Engineer: What is the target?

Analyst: Ribosomal protein L7Ae from Bacillota, possibly just one domain of it. The site spans helices, strands and loops, mixing charged residues with hydrophobic ones.

Engineer: The target sequence is: MPNKKYLSMLGMARRAGKLSMGHDMALKAVMEHKTELVIFASDVSQRLVGEFDVAIEKSKHDVTVSIIPETINDIHRALGYKAGVITVDDINFSRRIKELINQEENEYGNKD

The starting antibody Fv is: VH: EVKLVESGGGLVAPGGSLKLSCAASGFNFESHYMSWVRQTPEKRLEWVAYITLDEDGQYYPDTVKGRFTISRDNAKNTLYLQMSSLKSEDTAIYYCIRPQAYKSYWGQGTTLTVSS VL: DVLMTQTPLSLPVSLGDQASISCRSSQTLSRPGFGGDAEWYLQKPGQSPKLLIYRISFRASGVPDRFSGSGSGTDFTLKISRVEAEDLGVYYCFQHYNGQYTFGGGTKLEIK

Predicted complex (target, then binder):
Amino acid sequence: MPNKKYLSMLGMARRAGKLSMGHDMALKAVMEHKTELVIFASDVSQRLVGEFDVAIEKSKHDVTVSIIPETINDIHRALGYKAGVITVDDINFSRRIKELINQEENEYGNKD
Amino acid sequence: EVKLVESGGGLVAPGGSLKLSCAASGFNFESHYMSWVRQTPEKRLEWVAYITLDEDGQYYPDTVKGRFTISRDNAKNTLYLQMSSLKSEDTAIYYCIRPQAYKSYWGQGTTLTVSS
Amino acid sequence: DVLMTQTPLSLPVSLGDQASISCRSSQTLSRPGFGGDAEWYLQKPGQSPKLLIYRISFRASGVPDRFSGSGSGTDFTLKISRVEAEDLGVYYCFQHYNGQYTFGGGTKLEIK
């Protein structure tokens, strides 16, 4: 089965060296202002999401948060690395990935 | 800090038109989806419109589709709602919203009254 | 469209009571990860609504642990274990899913 388009784009971003994957690397990317997009797997804890909310507030940098339907195991299967949290450390990848996530979320939406 | 300030509300006769504005600051406006939600005099909350990062992603409920148009000017950090063919049931406080997975940001609202 | 039916419309309590508010959707809300799951908002007098619970059971940042959300499918519940004066106001359940956004009718939590 083909991956969802945003998963394929995440794979491209990873090969380009533009992801930080896992808690410590993602948190560092947030605090160092390297990222504008944080993505959580669907099965992460409320505590992890809350920890990043605090870090984003402290960083005073504009960061978008998305929670995607994929579990940690699904991310491992799609990206080759087991992570509950990922940052996208490039503005162009971030913008494209946000658009692809939105397209998947809004398949039932009514466009005019 | 994120700040959303709506303006342009007022009194309009049925069948009339009005354009609302929302001035955004404290974030990269062009990187965020935006929305309008209204609160009726009965305190019900109703979604009105949603816009993506590009111009092809506008969404509306059936109650306003064809009458309302959401738009944005990323150079001016401003969200718009063009309303036409207004009805009495459109009377409400209109809120500008920046949606977020665990934190949405709401403006203070601007009031539209549609009355004879 | 998805309809959200919220009960009760008014909930008089004494401080320290447990409070329970129900919300039923007209169709199943089961899309974990996209933020289209049931949410709960509190609107205090003179303020905009503020997020309390997202993804059915996750507390938003700064929300005390006396608030809990639960449910699945079409039935969702917000509980407050011990009501405090700062909890008074109007509570709304909410869903957003594929561009369809619906609030419940509201529950006014007020002192007997």

Analyst: Numbering runs sequentially along each chain; residues marked heavy or light are the antibody's, and the rest are the target's. All structures and binding changes here are computed, not measured.

Engineer: Heavy p.Gln100Ala/light p.Pro32Asp replaces a glutamine grazing Val63, Thr64 and Val65 and a proline grazing Ile68 and Pro69. Gain, loss or neutral?

Analyst: A large predicted loss. Light Asp32 hydrogen-bonds to Tyr108, but heavy Ala100 makes no steady contact, and heavy Lys103 loses its salt bridge to Glu57. The old residues may support their loops' shapes. The start remains the reference.

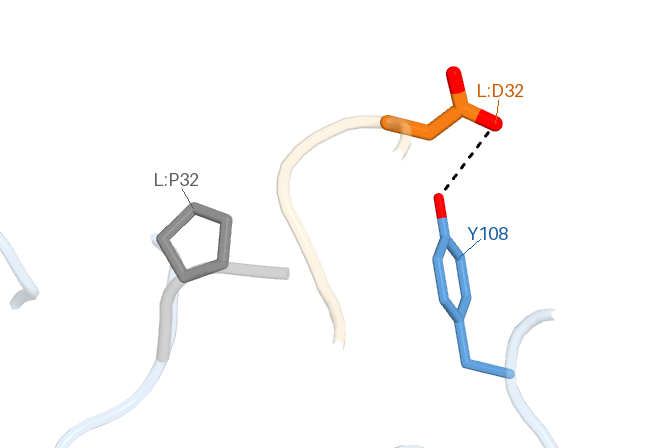
Light p.Pro32Asp near Tyr108, with the old binder laid onto the new pose, the old side chain gray, the new orange and the target blue. The close-ups each come from a single predicted structure, whose polar contacts are dashed; the discussion ignores those that don't recur across predictions.

Engineer: In heavy p.Glu30Asp/p.Ser31Asn, the old residues hydrogen-bond through their backbones to Arg95 and Lys98, respectively. Would this be expected to raise or lower binding?

Analyst: It is predicted to raise it. Both bonds persist, heavy Asn31 adds a hydrogen bond to Arg95, and heavy Asp54 forms a salt bridge with it. Better polar pairing around that arginine may explain the gain. This mutant becomes the reference.

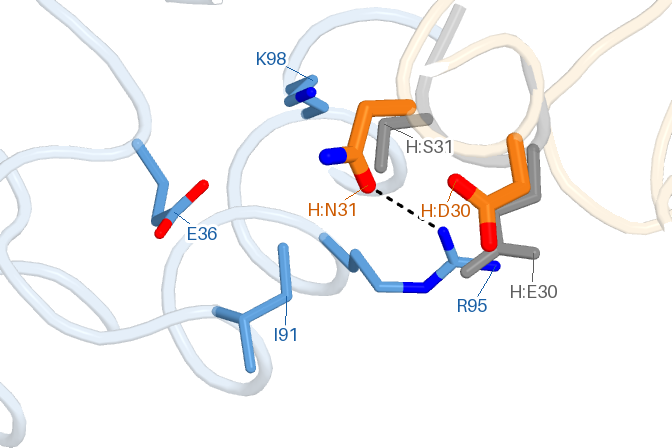
Heavy p.Glu30Asp/p.Ser31Asn with Glu36, Ile91, Arg95 and Lys98.

Engineer: Report the expected outcome of heavy p.Tyr59Ser/light p.Pro32Trp. The tyrosine hydrogen-bonds to Asn102 and rests against Asn106; the proline brushes Pro69.

Analyst: Likely much impaired. Heavy Ser59 loses steady contact, and although light Trp32 spreads over Tyr6, Pro69, Glu104, Glu105 and Tyr108, the pose shifts. The bulky ring may displace the antibody.

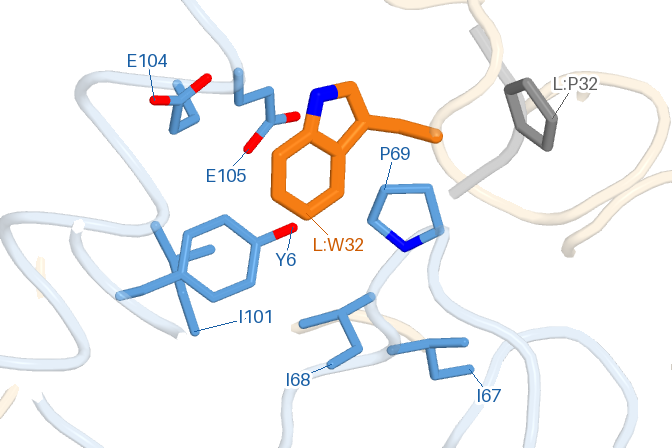
Light p.Pro32Trp with Tyr6, Pro69, Glu104, Glu105 and neighbours.

Engineer: Would light p.Tyr54Asn/p.Arg55Tyr/p.Phe58Ile be expected to hurt binding? The tyrosine skims Val49 and Ile67, the arginine bonds to Ser42's backbone and lies against Ile67, and the phenylalanine meets Ser45 and Gln46.

Analyst: Yes, it's predicted to hurt badly. Light Asn54 has no steady partner, light Tyr55 covers Val49 and Ile67, and light Ile58 meets Val49. The pose moves, and the new packing apparently cannot replace the old contacts, including the Ser42 bond.

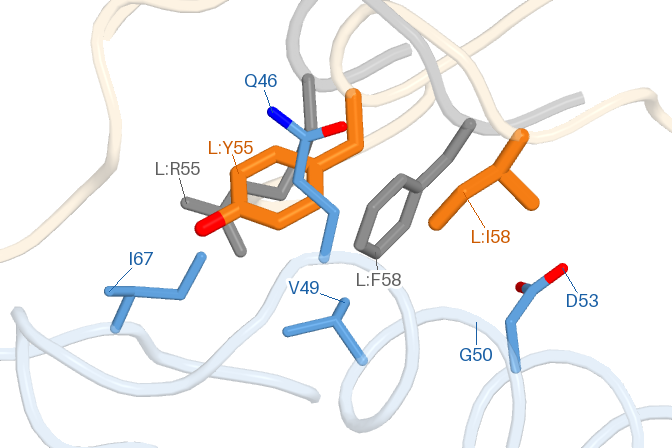
Light p.Arg55Tyr/p.Phe58Ile near Gln46, Val49 and Ile67, with the old binder laid onto the new pose.

Engineer: Consider heavy p.Asp54Leu/p.Gly57Gln/light p.Asp37Tyr. Only heavy Asp54 has a steady contact, its salt bridge to Arg95. Upgrade or downgrade?

Analyst: A predicted upgrade. Neither new heavy residue makes steady contact, but heavy Asp30 takes over the Arg95 salt bridge. Light Tyr37 lies against Glu105 and Tyr108, plausibly a better fit than an acid near that glutamate, though its contribution isn't isolated. This mutant is now the reference.

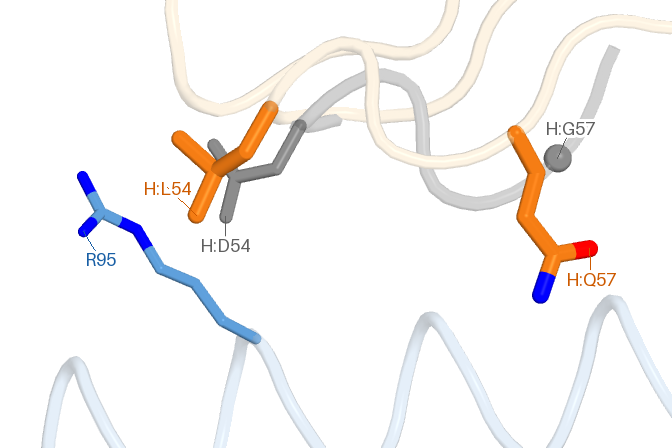
Heavy p.Asp54Leu/p.Gly57Gln with Arg95.

Engineer: How would you label light p.Ser61Tyr/p.Gly99Thr: gain, loss or neutral? The serine hydrogen-bonds to Asp53, and the glycine just reaches Glu105 and Asn106.

Analyst: A predicted loss. Light Tyr61 only leans on Asp53, and light Thr99 meets Asn106 while light Asn98 loses its bonds to Asn106, Tyr108 and Asn110. Trading hydrogen bonds for packing seems to suit these polar spots poorly.

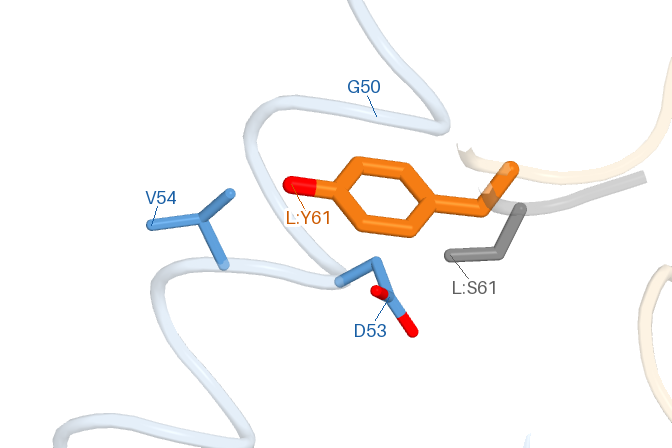
Light p.Ser61Tyr with Gly50, Asp53 and Val54.

Engineer: Next is heavy p.Tyr33Asp/light p.Arg31Lys/p.Phe58Ser. The tyrosine rests on Asn102 and the phenylalanine on Gln46. The arginine, near like-charged Lys4, contacts Pro69 and Tyr108 and salt-bridges Glu104. Does predicted binding rise or fall?

Analyst: It is expected to fall sharply. Heavy Asp33 hydrogen-bonds to Asn102, light Ser58 scarcely reaches Gln46, and light Lys31 keeps only the unfavorable proximity to Lys4. Positive charge alone apparently cannot replace arginine's reach and flat tip, though losing the rings may also matter.

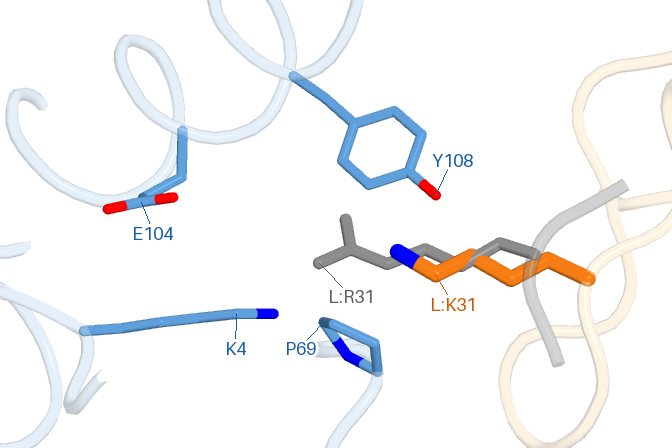
Light p.Arg31Lys with Lys4, Pro69, Glu104 and Tyr108.

Engineer: What is expected of heavy p.Tyr50Phe/light p.Gly99Asn? The tyrosine hydrogen-bonds to Asn102, and the glycine grazes Glu105 and Asn106.

Analyst: Likely impaired relative to the reference. Heavy Phe50, lacking the hydroxyl, hardly reaches Asn102. Light Asn99 bonds to Asn102 and Asn106 and touches Glu105, so the contacts don't readily explain the decline. The hydroxyl or glycine's flexibility may be worth more.

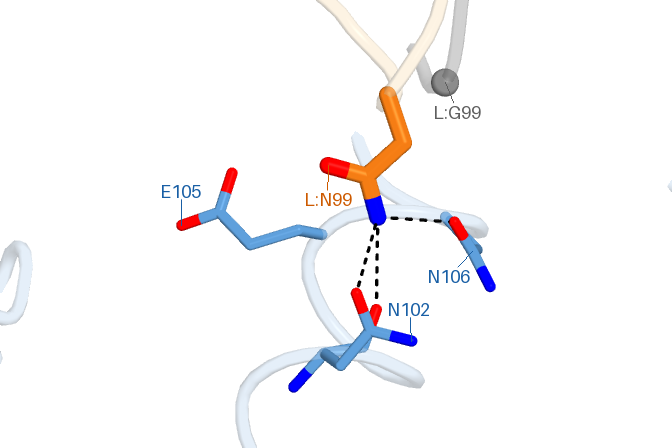
Light p.Gly99Asn with Asn102, Glu105 and Asn106.

Engineer: Heavy Asp30 salt-bridges Arg95, while light Asn98 bonds to Asn110 and the backbones of Asn106 and Tyr108. Would heavy p.Asp30Glu/light p.Asn98Val hurt?

Analyst: Yes, it's predicted to. Heavy Glu30 preserves the salt bridge, but light Val98 merely sits against Asn110. Valine's side chain cannot hydrogen-bond, making it the likelier cause.

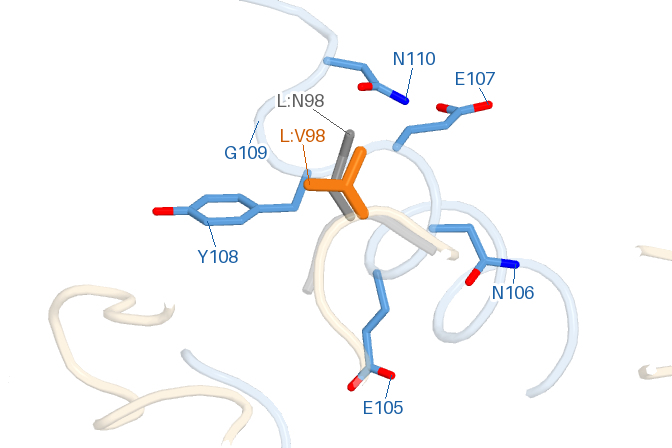
Light p.Asn98Val with the stretch from Glu105 to Asn110.

Engineer: Is light p.Arg55Asn/p.Arg59His an upgrade or a downgrade? The first arginine engages Ser42's backbone and Ile67; the second bonds through its own backbone to Gln46.

Analyst: A steep downgrade, by prediction. Light His59 keeps its backbone bond and adds another hydrogen bond to Gln46, but light Asn55, probably too short, holds nothing steadily. Heavy Ala101 and light Phe34 also leave Ile67.

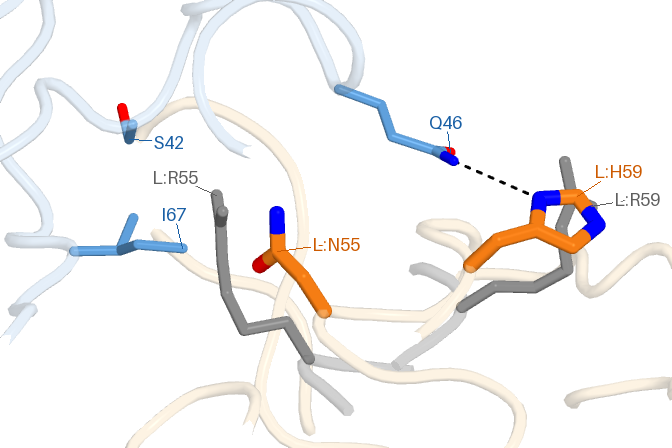
Light p.Arg55Asn/p.Arg59His with Ser42, Gln46 and Ile67.

Engineer: In light p.Tyr37Phe/p.His96Phe, the tyrosine lies against Glu105 and Tyr108, and the histidine brushes Glu105. Gain, loss or neutral?

Analyst: A large computed loss. Light Phe37 retains only Glu105, and light Phe96 presses on Glu105 and Asn106. The pose shifts and heavy Lys103 loses its Asp53 salt bridge. Wholly nonpolar rings may fit this polar helix poorly.

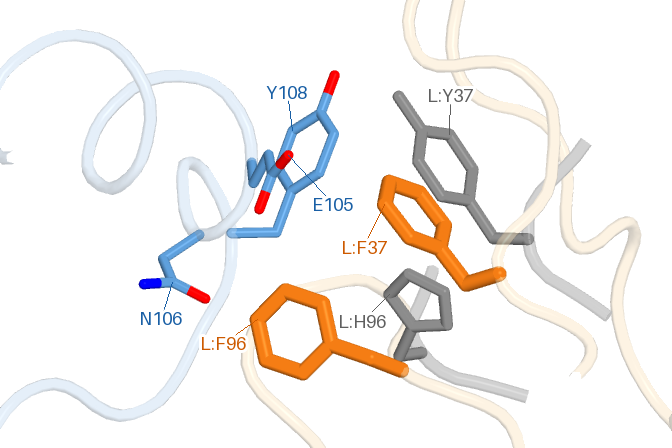
Light p.Tyr37Phe/p.His96Phe with Glu105, Asn106 and Tyr108.

Engineer: Would heavy p.Tyr102His/light p.Arg31Thr be predicted to raise or lower binding? The tyrosine covers Val49, Asp53 and Val65 and hydrogen-bonds to Asp53; the arginine engages Pro69, Glu104 and Tyr108.

Analyst: It is expected to lower it greatly. Heavy His102 keeps Asp53 and Val65 but misses Val49, light Thr31 has no steady contact, and the pose changes. Both replacements may be too small to anchor their loops.

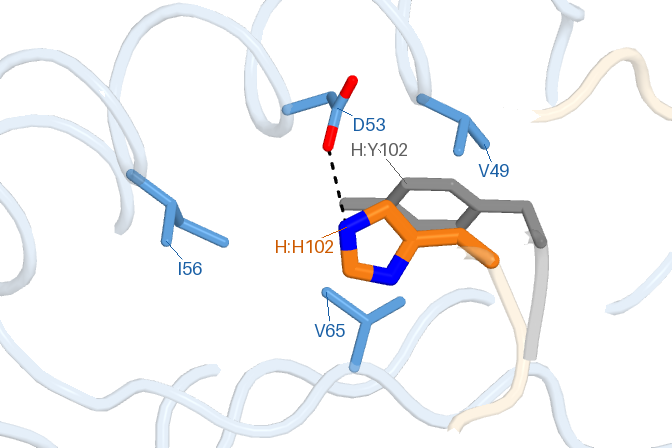
Heavy p.Tyr102His with Val49, Asp53, Ile56 and Val65.

Engineer: Heavy p.Tyr102Phe/light p.Arg31Gln/p.Tyr97Asn changes those same residues, plus a tyrosine resting on Tyr108 and Gly109. What is the expected outcome?

Analyst: Likely severely impaired. Heavy Phe102 keeps the packing without the Asp53 hydrogen bond. Light Gln31 only grazes Tyr108, and light Asn97 and Tyr37 both let go of it. Uncovering Tyr108 and losing the Glu104 salt bridge probably contribute, so the hydroxyl's own value stays uncertain.

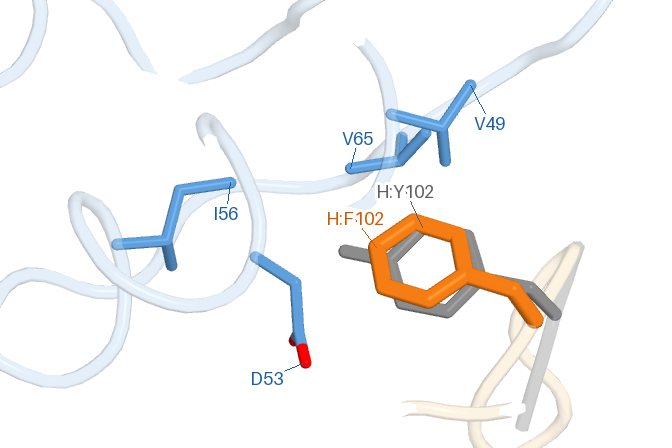
Heavy p.Tyr102Phe with Val49, Asp53, Ile56 and Val65.

Engineer: Would heavy p.Leu53Pro/light p.Arg31His/p.Gly99Ser hurt? The leucine lies against Arg95, the arginine engages Pro69, Glu104 and Tyr108, and the glycine skims Glu105 and Asn106.

Analyst: Yes, it's predicted to hurt considerably. Heavy Pro53 and light Ser99 make no steady contact, light His31 keeps only Tyr108, and the pose shifts. The missing Glu104 salt bridge is again a suspect, and proline may distort its loop.

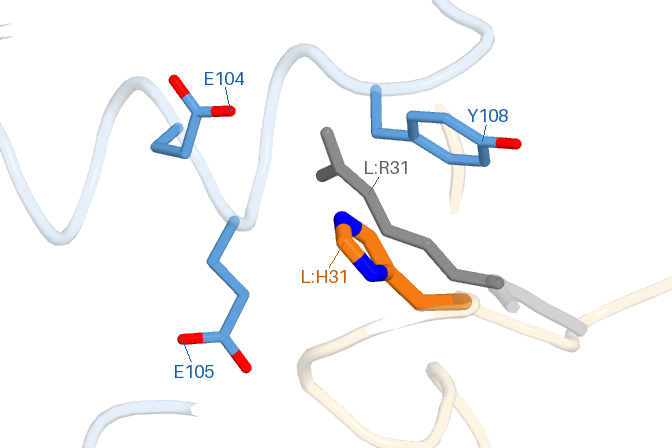
Light p.Arg31His near Glu104, Glu105 and Tyr108, with the old binder laid onto the new pose.

Engineer: Heavy p.Tyr50Trp/light p.Tyr37Trp replaces one tyrosine bonded to Asn102 and another against Glu105 and Tyr108. Upgrade or downgrade?

Analyst: A major predicted downgrade. Heavy Trp50 touches Asn102 and Asn106 without the hydrogen bond, light Trp37 finds no steady contact, and light Arg31 loses Glu104 and Tyr108. The larger rings probably fit poorly.

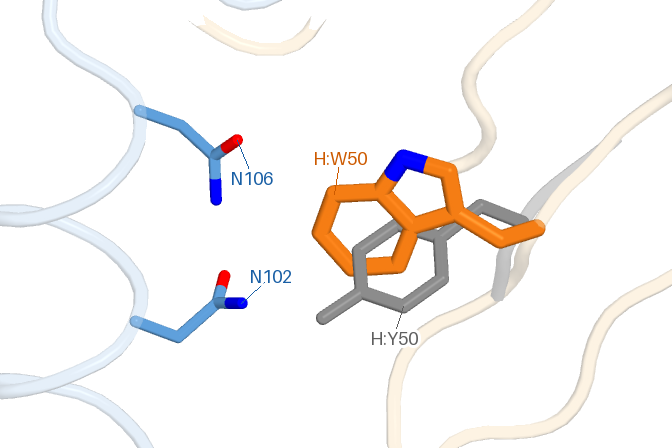
Heavy p.Tyr50Trp with Asn102 and Asn106.

Engineer: Which design is best overall?

Analyst: The one carrying heavy p.Glu30Asp/p.Ser31Asn/p.Asp54Leu/p.Gly57Gln/light p.Asp37Tyr. It is predicted to bind far better than the start, with a confidently modelled interface.

Its sequence is: VH: EVKLVESGGGLVAPGGSLKLSCAASGFNFDNHYMSWVRQTPEKRLEWVAYITLLEDQQYYPDTVKGRFTISRDNAKNTLYLQMSSLKSEDTAIYYCIRPQAYKSYWGQGTTLTVSS VL: DVLMTQTPLSLPVSLGDQASISCRSSQTLSRPGFGGYAEWYLQKPGQSPKLLIYRISFRASGVPDRFSGSGSGTDFTLKISRVEAEDLGVYYCFQHYNGQYTFGGGTKLEIK

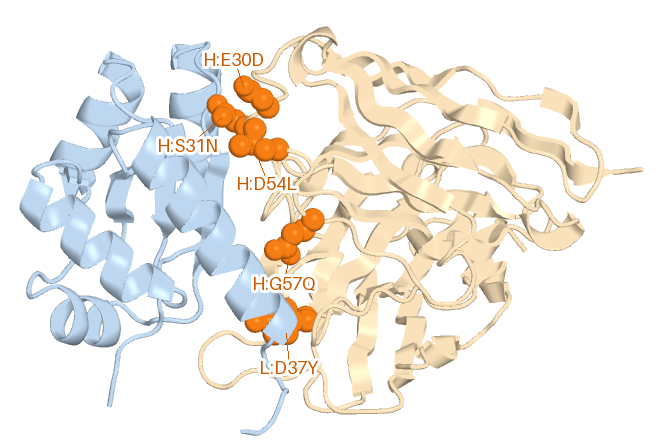
The final complex, with the target pale blue, the binder pale orange and side chains differing from the start as orange spheres.

Engineer: What does this target want from a binder?

Analyst: The predictions favor matched charges: an acid at heavy 30 beside heavy Asn31 for Arg95, heavy Arg98 for Asp62, heavy Lys103 for Asp53 and Glu57, and light Arg31 for Glu104. They favor covering Val49, Val65 and Ile67 with heavy Ala101 and Tyr102 and light Phe34 and Arg55; many of the largest losses pull heavy Ala101 off Ile67. Around Tyr108 they favor tyrosines at light 37 and 97, and they prefer hydrogen-bonding side chains at heavy 50 and light 61 and 98.

Mutations come in groups, so individual roles remain inferences. Still, the predictions argue against shortening light Arg31 or Arg55, replacing light Pro32 or Gly99, and trading hydrogen bonds for bulk along the polar helix from Asn102 to Asn106.